# Substitutions in a minibinder against a Halomonas FeS cluster biogenesis protein

The target was an FeS cluster biogenesis domain-containing protein from Halomonas.

Target sequence: MSENPIEITPAAAAHIKDNGGVVTVRLAPRHGCCGGVASLAIAEPRAPDVPADYANFDLGGIRLFIAHELVGEGLRIDCEGWWKLRRLYVDGAAVQTPRQH

Starting minibinder: GSSAERRARWAEILRRELRRAGLDVDRFESQEAIRAYDRLLSLFELASEIIENPKSEADAILARAYLIYRFREFIRKYA

The two are predicted to dock like this:
Amino acid sequence: MSENPIEITPAAAAHIKDNGGVVTVRLAPRHGCCGGVASLAIAEPRAPDVPADYANFDLGGIRLFIAHELVGEGLRIDCEGWWKLRRLYVDGAAVQTPRQH
Amino acid sequence: GSSAERRARWAEILRRELRRAGLDVDRFESQEAIRAYDRLLSLFELASEIIENPKSEADAILARAYLIYRFREFIRKYA
Repeated sequence: MSENPIEITPAAAAHIKDNGGVVTVRLAPRHGCCGGVASLAIAEPRAPDVPADYANFDLGGIRLFIAHELVGEGLRIDCEGWWKLRRLYVDGAAVQTPRQH
Repeated sequence: GSSAERRARWAEILRRELRRAGLDVDRFESQEAIRAYDRLLSLFELASEIIENPKSEADAILARAYLIYRFREFIRKYA
């Protein structure tokens, strides 16, 4: 369990398998609050442009490419939405504290 | 590319609509709110493909209805 690079919920696993069985987890710059650009972990149901830049795992028939700095950080891939409007996202799971950083 | 330009266009539209509802995303103070905004924007991107090129009128109606629902829930939580 602690050796898993990232958790994948059943909903996310189903969505990944429906889209070819490959998922990439990486940091992406996002426009956020406070006048700045935030970096957020994101999950994409496809292979990365440069696979050699990523750690590579096989998780129950899912091919995971994950940025090295995100491996084993207690992150979770989940899926939200409805019908054709489902999309993967990455959430932190292990210890939740009020955000003030 | 064009994917990044599409996301930027939707980000401008969504920011404008949120401001009309009293929310300024640049003033969000929590990572959870920032992540929630990112998920909402991603939903708009995804739904726009269905709305702009629907396989049926029912699909466009359903996608638009879900967007409205998610937008209203976001306003309820963060306004």

All structures and binding outcomes described here were computed, not measured.

## Helices 2 and 3 against the target's strands and Leu85 loop

With Asp26Ala, Glu32Asp, Arg39Val and Ile50Trp in place, predicted binding was weaker than for the starting design, which remained the reference, the best design so far. On binder helix 2, Val39 still met target Glu80 and Tyr89 but could not replace the arginine's salt bridge to Glu80. Binder Asp59 also lost its bridge to target Lys84, so missing charge pairs may explain the decline.

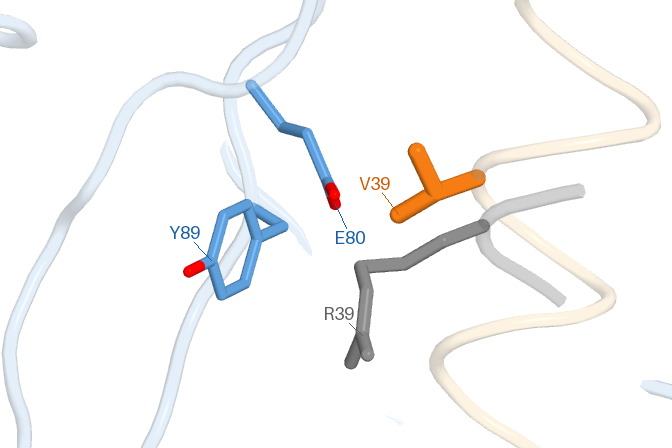
Arg39Val, with the old side chain in gray, the new one in orange, and target Glu80 and Tyr89 in blue. Dashes in these pictures mark polar contacts in a single prediction; the discussion ignores those that don't recur across predictions.

The Asp26Arg, Asp59Glu and Tyr66Leu variant, built from the reference, was predicted to be the weaker binder. On helix 3, Glu59 preserved the bridge to target Lys84. Tyr66 had covered target Gly81, Trp82 and Leu85, whereas leucine reached only Leu85, suggesting that the broad ring suited this surface better.

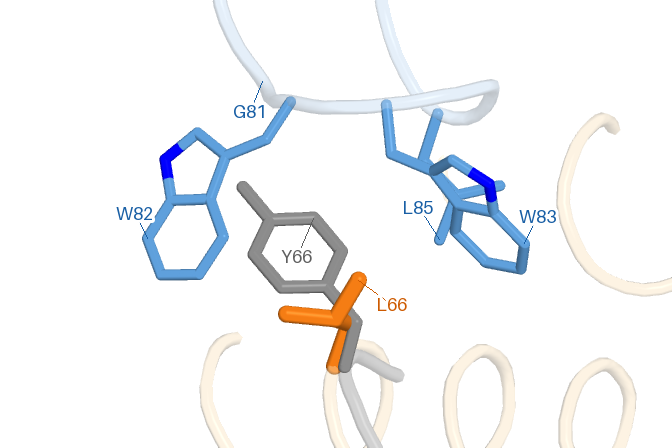
Tyr66Leu beside target Gly81, Trp82, Trp83 and Leu85.

Modelling Arg27Val, Asp38Arg and Ser42Ala suggested poorer binding. Binder Asp38, on helix 2, had formed a salt bridge with target Arg30, and arginine put two positive charges together there. Repulsion was a likely cause, since binder position 27 stayed off the interface and Ala42 still met target Arg87.

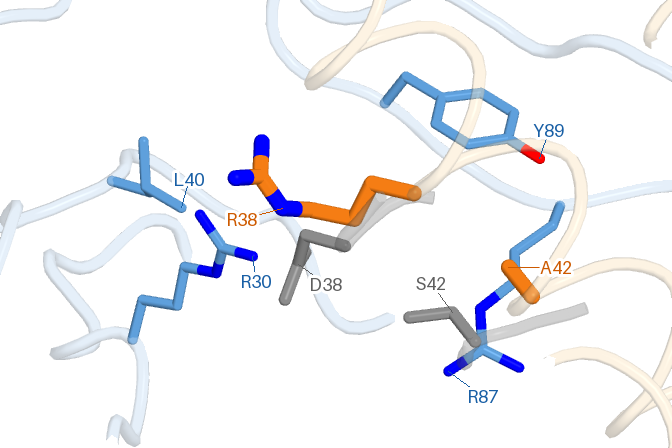
Asp38Arg and Ser42Ala with target Arg30, Leu40, Arg87 and Tyr89.

There was reason to expect that Arg39Glu, Ser42Glu and Leu46Phe made binding far weaker. The original helix 2 residues had contacted target Glu80, Arg87 and Leu85, respectively, but the variant could not be placed reliably. An acid facing Glu80 or a bulky ring against Leu85 could have been responsible.

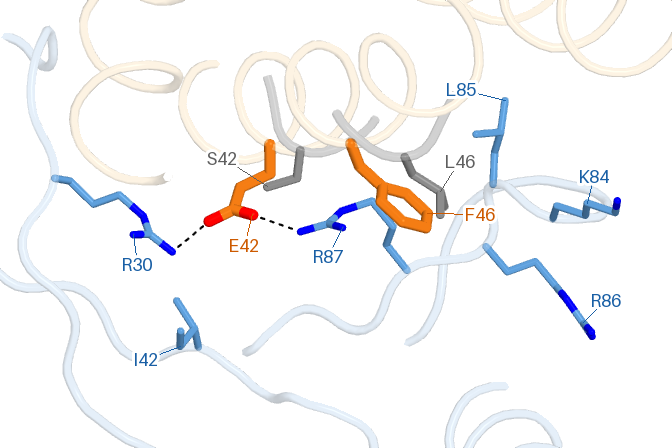
Leu46Phe and Ser42Glu with target Arg30, Ile42 and Lys84 through Arg87.

Following Arg27Leu, Phe28Tyr, Arg35Lys and Ile50Lys, the binder was predicted to bind more weakly. On helix 2, Ile50 had rested against target Lys84 and Leu85; lysine kept only Leu85, perhaps avoiding a second positive charge. Closer contact between binder Lys35 and target Leu40 did not rescue the combination.

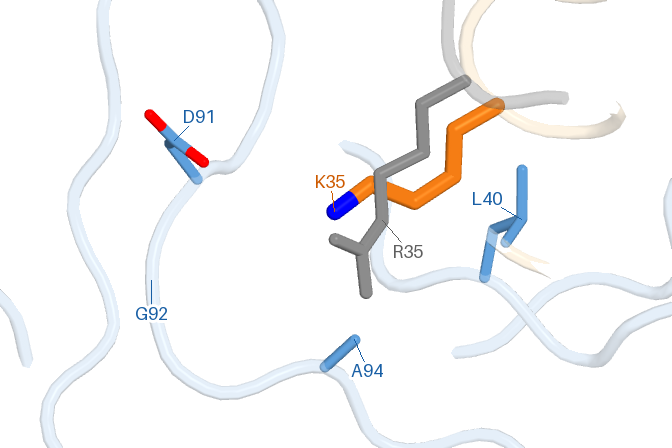
Arg35Lys near target Leu40, Asp91, Gly92 and Ala94.

Asp26Ile, Gln31His, Glu32Trp and Tyr66Asn weakened predicted binding. Early in helix 2, His31 reached target Ala38, Leu40, Val95 and Gln96 and hydrogen-bonded to the target backbone, where glutamine had made no lasting contact. However, Asn66 gave up target Gly81 and Trp82, as leucine had, and this loss may have outweighed the gains.

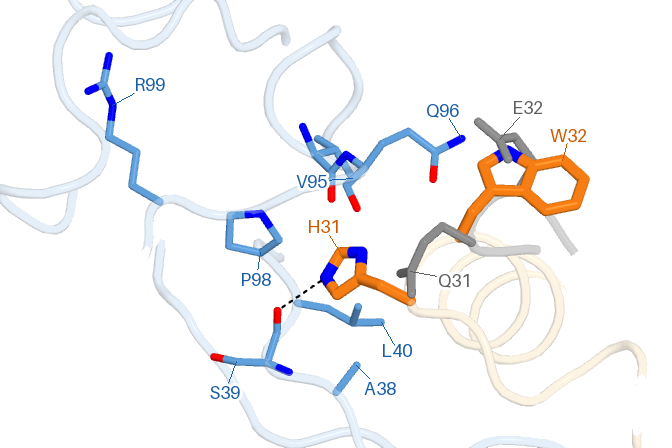
Gln31His and Glu32Trp with target Ala38, Ser39, Leu40, Val95 and Gln96.

With Ile34Lys, Ala47Asp and Arg70Leu in place, computed binding was far weaker than for the reference. No dependable arrangement of the complex emerged. Binder Ile34 and Ala47 had lain against target Cys33 and Leu85, and Arg70 had paired with target Glu80. The variant thus charged two nonpolar contacts and removed one partner of a salt bridge, any of which could have mattered.

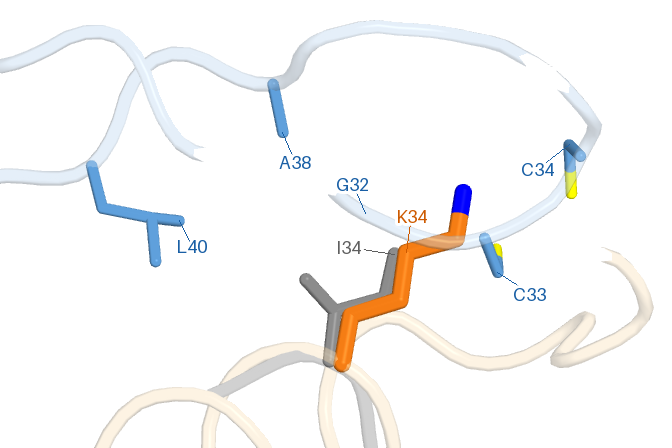
Ile34Lys, superimposed on the earlier design's pose, with target Gly32, Cys33, Cys34, Ala38 and Leu40.

## Around target Arg30, Cys33 and Leu40

The Arg7Lys, Val25Ile, Tyr37Trp and Ala63Glu variant, again built from the starting design, was predicted to be much the weaker binder. Binder Arg7 had contacted target Arg30, while Val25 and Tyr37 had grazed the target stretch from His31 to Cys34. Ala63 had sat near target Trp83 and Leu85, plausibly poor neighbours for an acid, but the variant's placement was too uncertain to establish a cause.

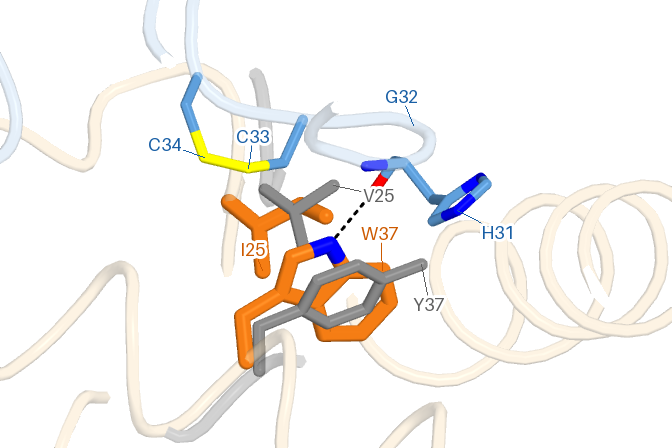
Tyr37Trp and Val25Ile beside target His31 through Cys34.

Modelling Phe28Gln, Glu32Gln, Tyr37Leu and Asp38Ile pointed to poorer binding. Ile38 lost the aspartate's contacts with target Arg30 and Leu40, and the binder shifted, bringing its N-terminal residues to target Ile42, Glu44 and Arg87. The Asp38 salt bridge may therefore have helped position the binder, although light contacts from its residues 28 and 37 also disappeared.

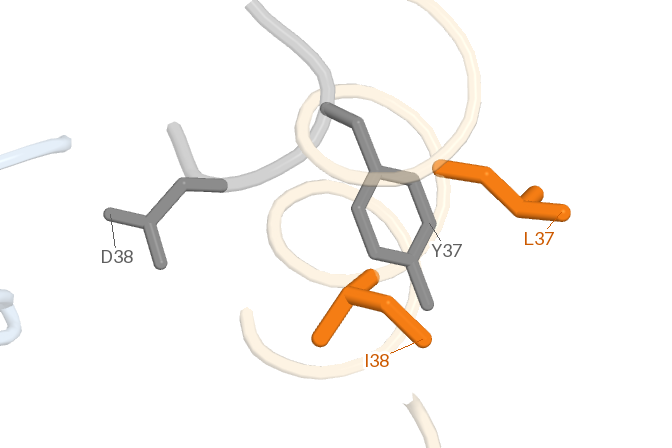
Asp38Ile and Tyr37Leu, with the old binder superimposed on the new pose and no target residue near enough to draw.

There was reason to expect that Arg15Glu, Gln31Leu and Ala58Leu made binding stronger. None of the replaced residues had held a stable contact. Glu15, on helix 1, now brushed target His31, and Leu31 lightly met target Leu40, Val95 and Thr97, while Leu58 stayed off the interface. Binder Ile34 and Tyr37 settled against target Leu40 and His31, respectively. A more nonpolar start to helix 2 may have improved its seating, though no substitution was tested alone. All three were carried forward in the new reference.

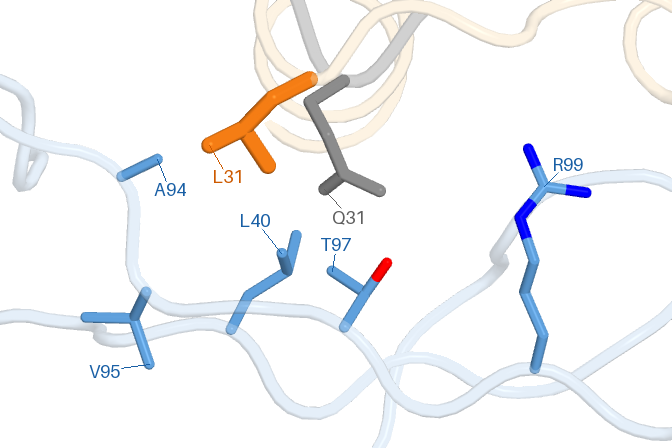
Gln31Leu with target Leu40, Ala94, Val95, Thr97 and Arg99.

Following Val25Leu, Ile34Trp and Arg35Lys, the binder was expected to bind more weakly than this new reference. Trp34 exchanged the isoleucine's contacts with target Cys33 and Leu40 for Gly36, Val37 and Ala38, and binder Asp26 lost its backbone hydrogen bond to target Cys34. Because Lys35 retained the arginine's bridge to target Asp91, disruption by the large indole seemed the likelier explanation.

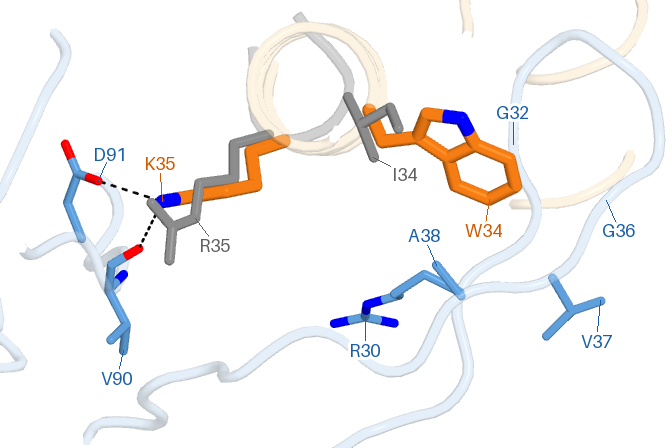
Ile34Trp and Arg35Lys with target Gly32, Gly36, Val37, Ala38 and Asp91.

Arg35Tyr, Ala47Glu and Ala63Ser greatly weakened modelled binding. Tyr35 reached target Leu40 and the Ala41 backbone but forfeited the bridge to Asp91. Glu47 placed a carboxylate against hydrophobic target Leu85, while Ser63 kept the alanine's slight contacts. Both acids tried at binder position 47 accompanied large losses, suggesting that negative charge was poorly tolerated there.

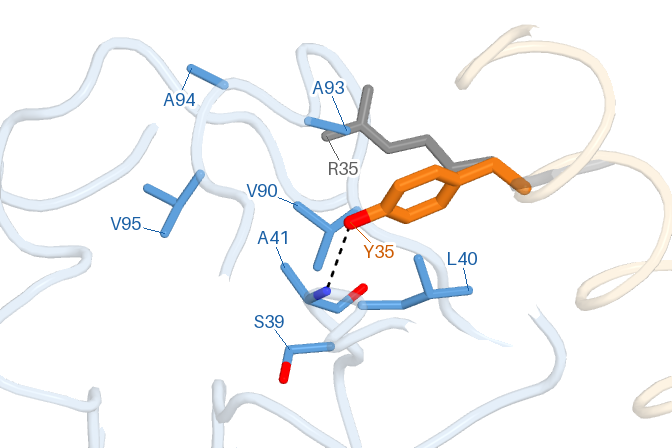
Arg35Tyr among target Ser39, Leu40, Ala41, Val90 and Val95.

With Phe28Thr, Ile34Met and Arg70Tyr in place, predicted binding was far weaker than for the reference. Met34 kept target Cys33 but traded Gly32 and Leu40 for Ala38 and Val95. Tyr70 lost the arginine's bridge to target Glu80, and the links from binder Arg35 to target Asp91 and from binder Asp26 to target Cys34 also broke. These polar losses may have added up.

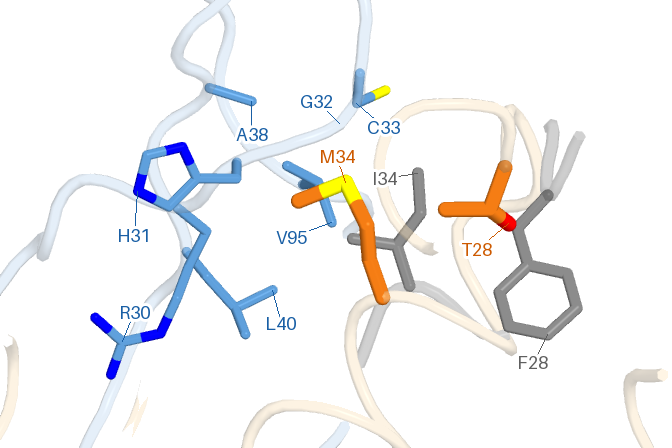
Ile34Met and Phe28Thr with target Gly32, Cys33, Ala38, Leu40 and Val95.

## The helical face and the loop before helix 2

The Arg7Glu, Arg35Lys, Leu46Met and Tyr66Ser variant was computed to be a weaker binder than the reference. On helix 1, Glu7 removed a positive charge from beside target Arg30, but lost that contact instead of forming a salt bridge. Lys35 and Met46 kept their predecessors' partners. Ser66 offered a hydrogen bond to target Trp82, apparently a poor exchange for the tyrosine's broad packing.

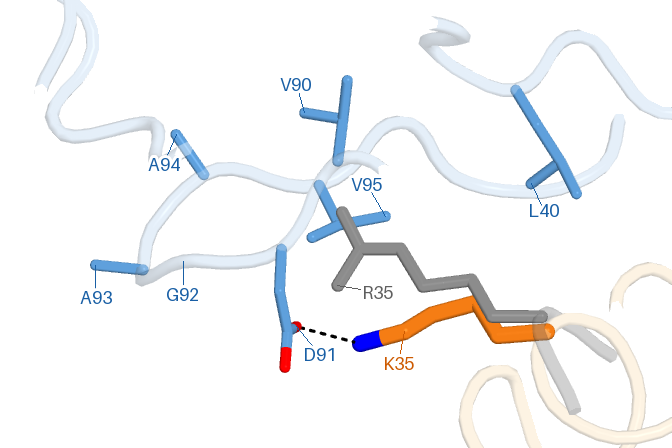
Arg35Lys with target Leu40 and Val90 through Val95.

Modelling Phe28Leu, Phe44Val, Glu57Pro and Ala79Gln suggested better binding, and all four were carried forward in the new reference. In the loop before helix 2, Leu28 skimmed target Gly32, Cys33 and Cys34, where phenylalanine had brushed only Cys33, and binder Val25 gained a backbone hydrogen bond to target His31. The other three positions lacked stable target contacts before and after. The loop may have fitted better, but contacts alone did not identify the cause.

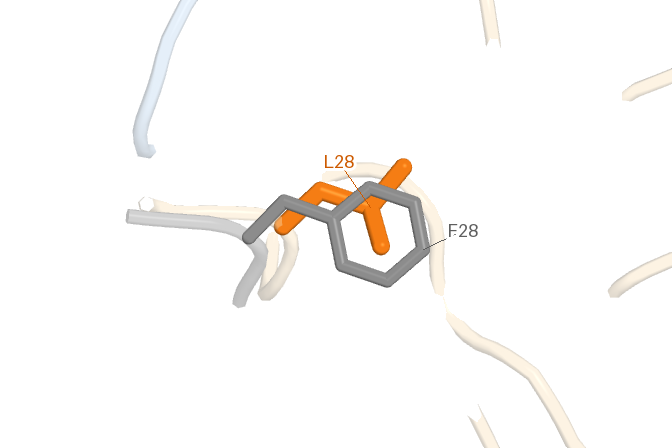
Phe28Leu, with no target residue near enough to draw.

There was reason to expect that Asp38Trp, Leu43Gln, Lys55Arg and Tyr66Asn made binding far weaker than for the updated reference. The complex could not be modelled with confidence. The variant lacked the acid that had paired with target Arg30, the leucine against target Leu85 and the ring over target Trp82, so several supports probably failed together.

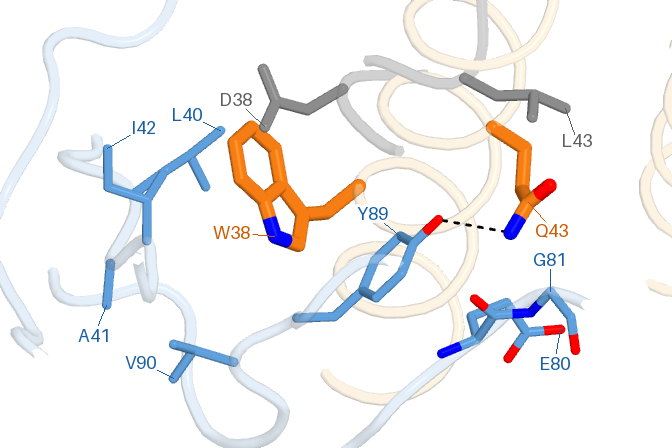
Asp38Trp and Leu43Gln with target Leu40, Ile42, Glu80, Gly81 and Tyr89.

Following Glu29Gln, Asp38Glu and Leu46Ile, the binder was predicted to bind much more weakly. Glu38 still bridged to target Arg30, and Ile46 still met target Leu85 and Arg87. However, binder residues 7, 25 and 29 lost their links to target Arg30, His31 and Cys33, respectively. Altered side-chain length or branching may have disturbed the fit, though the contacts did not fully explain so large a decline.

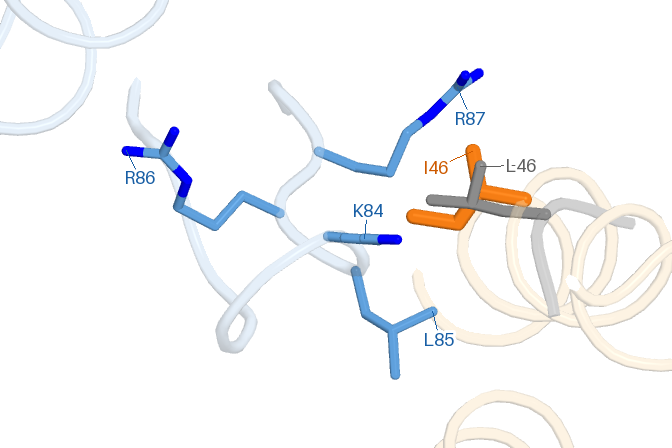
Leu46Ile beside target Lys84, Leu85, Arg86 and Arg87.

Leu28Trp, Leu43Asp and Leu46Met sharply weakened predicted binding. On helix 2, Asp43 abandoned the leucine's contact with target Leu85, pairing with target Arg87 but also approaching negatively charged Glu80. The binder loop bearing Trp28 lost its hydrogen bonds to target His31 and Cys34. Either disturbance could have contributed, whereas Met46 kept the same partners.

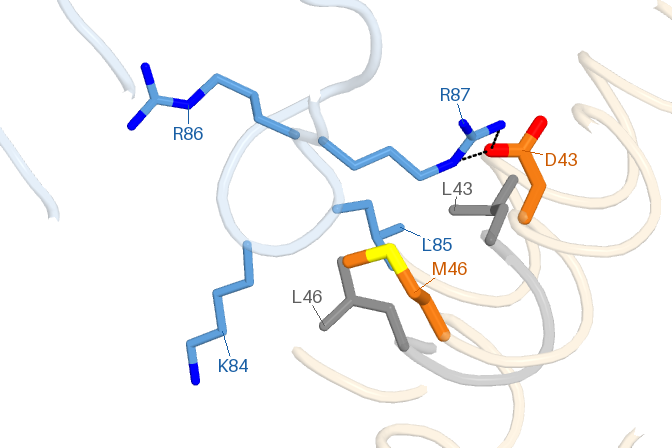
Leu46Met and Leu43Asp with target Lys84 through Arg87.

With Asp26Arg, Ser42Asp and Leu43Tyr in place, modelled binding was far weaker than for the reference. Arg26 preserved the backbone bond to target Cys34, and Asp42 replaced a backbone hydrogen bond to target Arg87 with a salt bridge. Tyr43 left target Leu85 to hydrogen-bond with Glu80 and Gly81. New polar contacts again appeared unable to make up for the leucine's nonpolar fit.

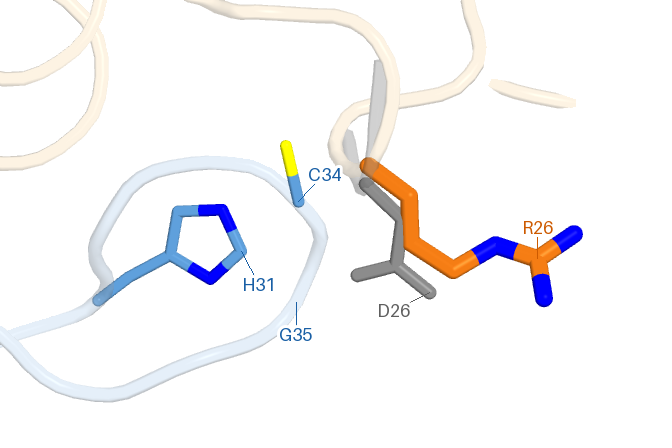
Asp26Arg near target His31, Cys34 and Gly35.

## The interface as a whole

The best design combined Arg15Glu, Phe28Leu, Gln31Leu, Phe44Val, Glu57Pro, Ala58Leu and Ala79Gln. It was predicted to bind far better than the starting design, through a confidently modelled interface.

Final sequence: GSSAERRARWAEILERELRRAGLDVDRLESLEAIRAYDRLLSLVELASEIIENPKSPLDAILARAYLIYRFREFIRKYQ

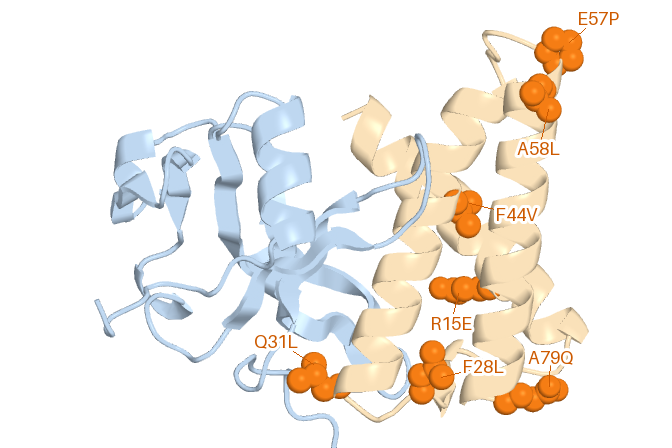
The final complex, with the target in pale blue, the binder in pale orange, and side chains that differ from the start as orange spheres.

Because substitutions always came in groups, preferences at single positions remained inferences. The predictions favored a nonpolar binder surface around target Trp82 to Leu85, built from Leu43, Leu46, Ile50, Leu62 and aromatic Tyr66, with a small, uncharged Ala47. Around it they favored complementary charges: binder Asp38 for target Arg30, Arg39 and Arg70 for target Glu80, Arg35 for target Asp91, and Asp59 for target Lys84.

Near target Cys33, Leu40 and Val95, they favored aliphatic binder residues, namely Leu28, Leu31 and Ile34, together with backbone hydrogen bonds from binder positions 25 and 26 to target His31 and Cys34. On the binder, they disfavored acids at 43 or 47, smaller side chains at 66, bulk or charge at 34, and every tested replacement of Asp38, even glutamate. Predicted gains came from changes at the edge of the interface or away from it, with the central nonpolar residues and charge pairs preserved.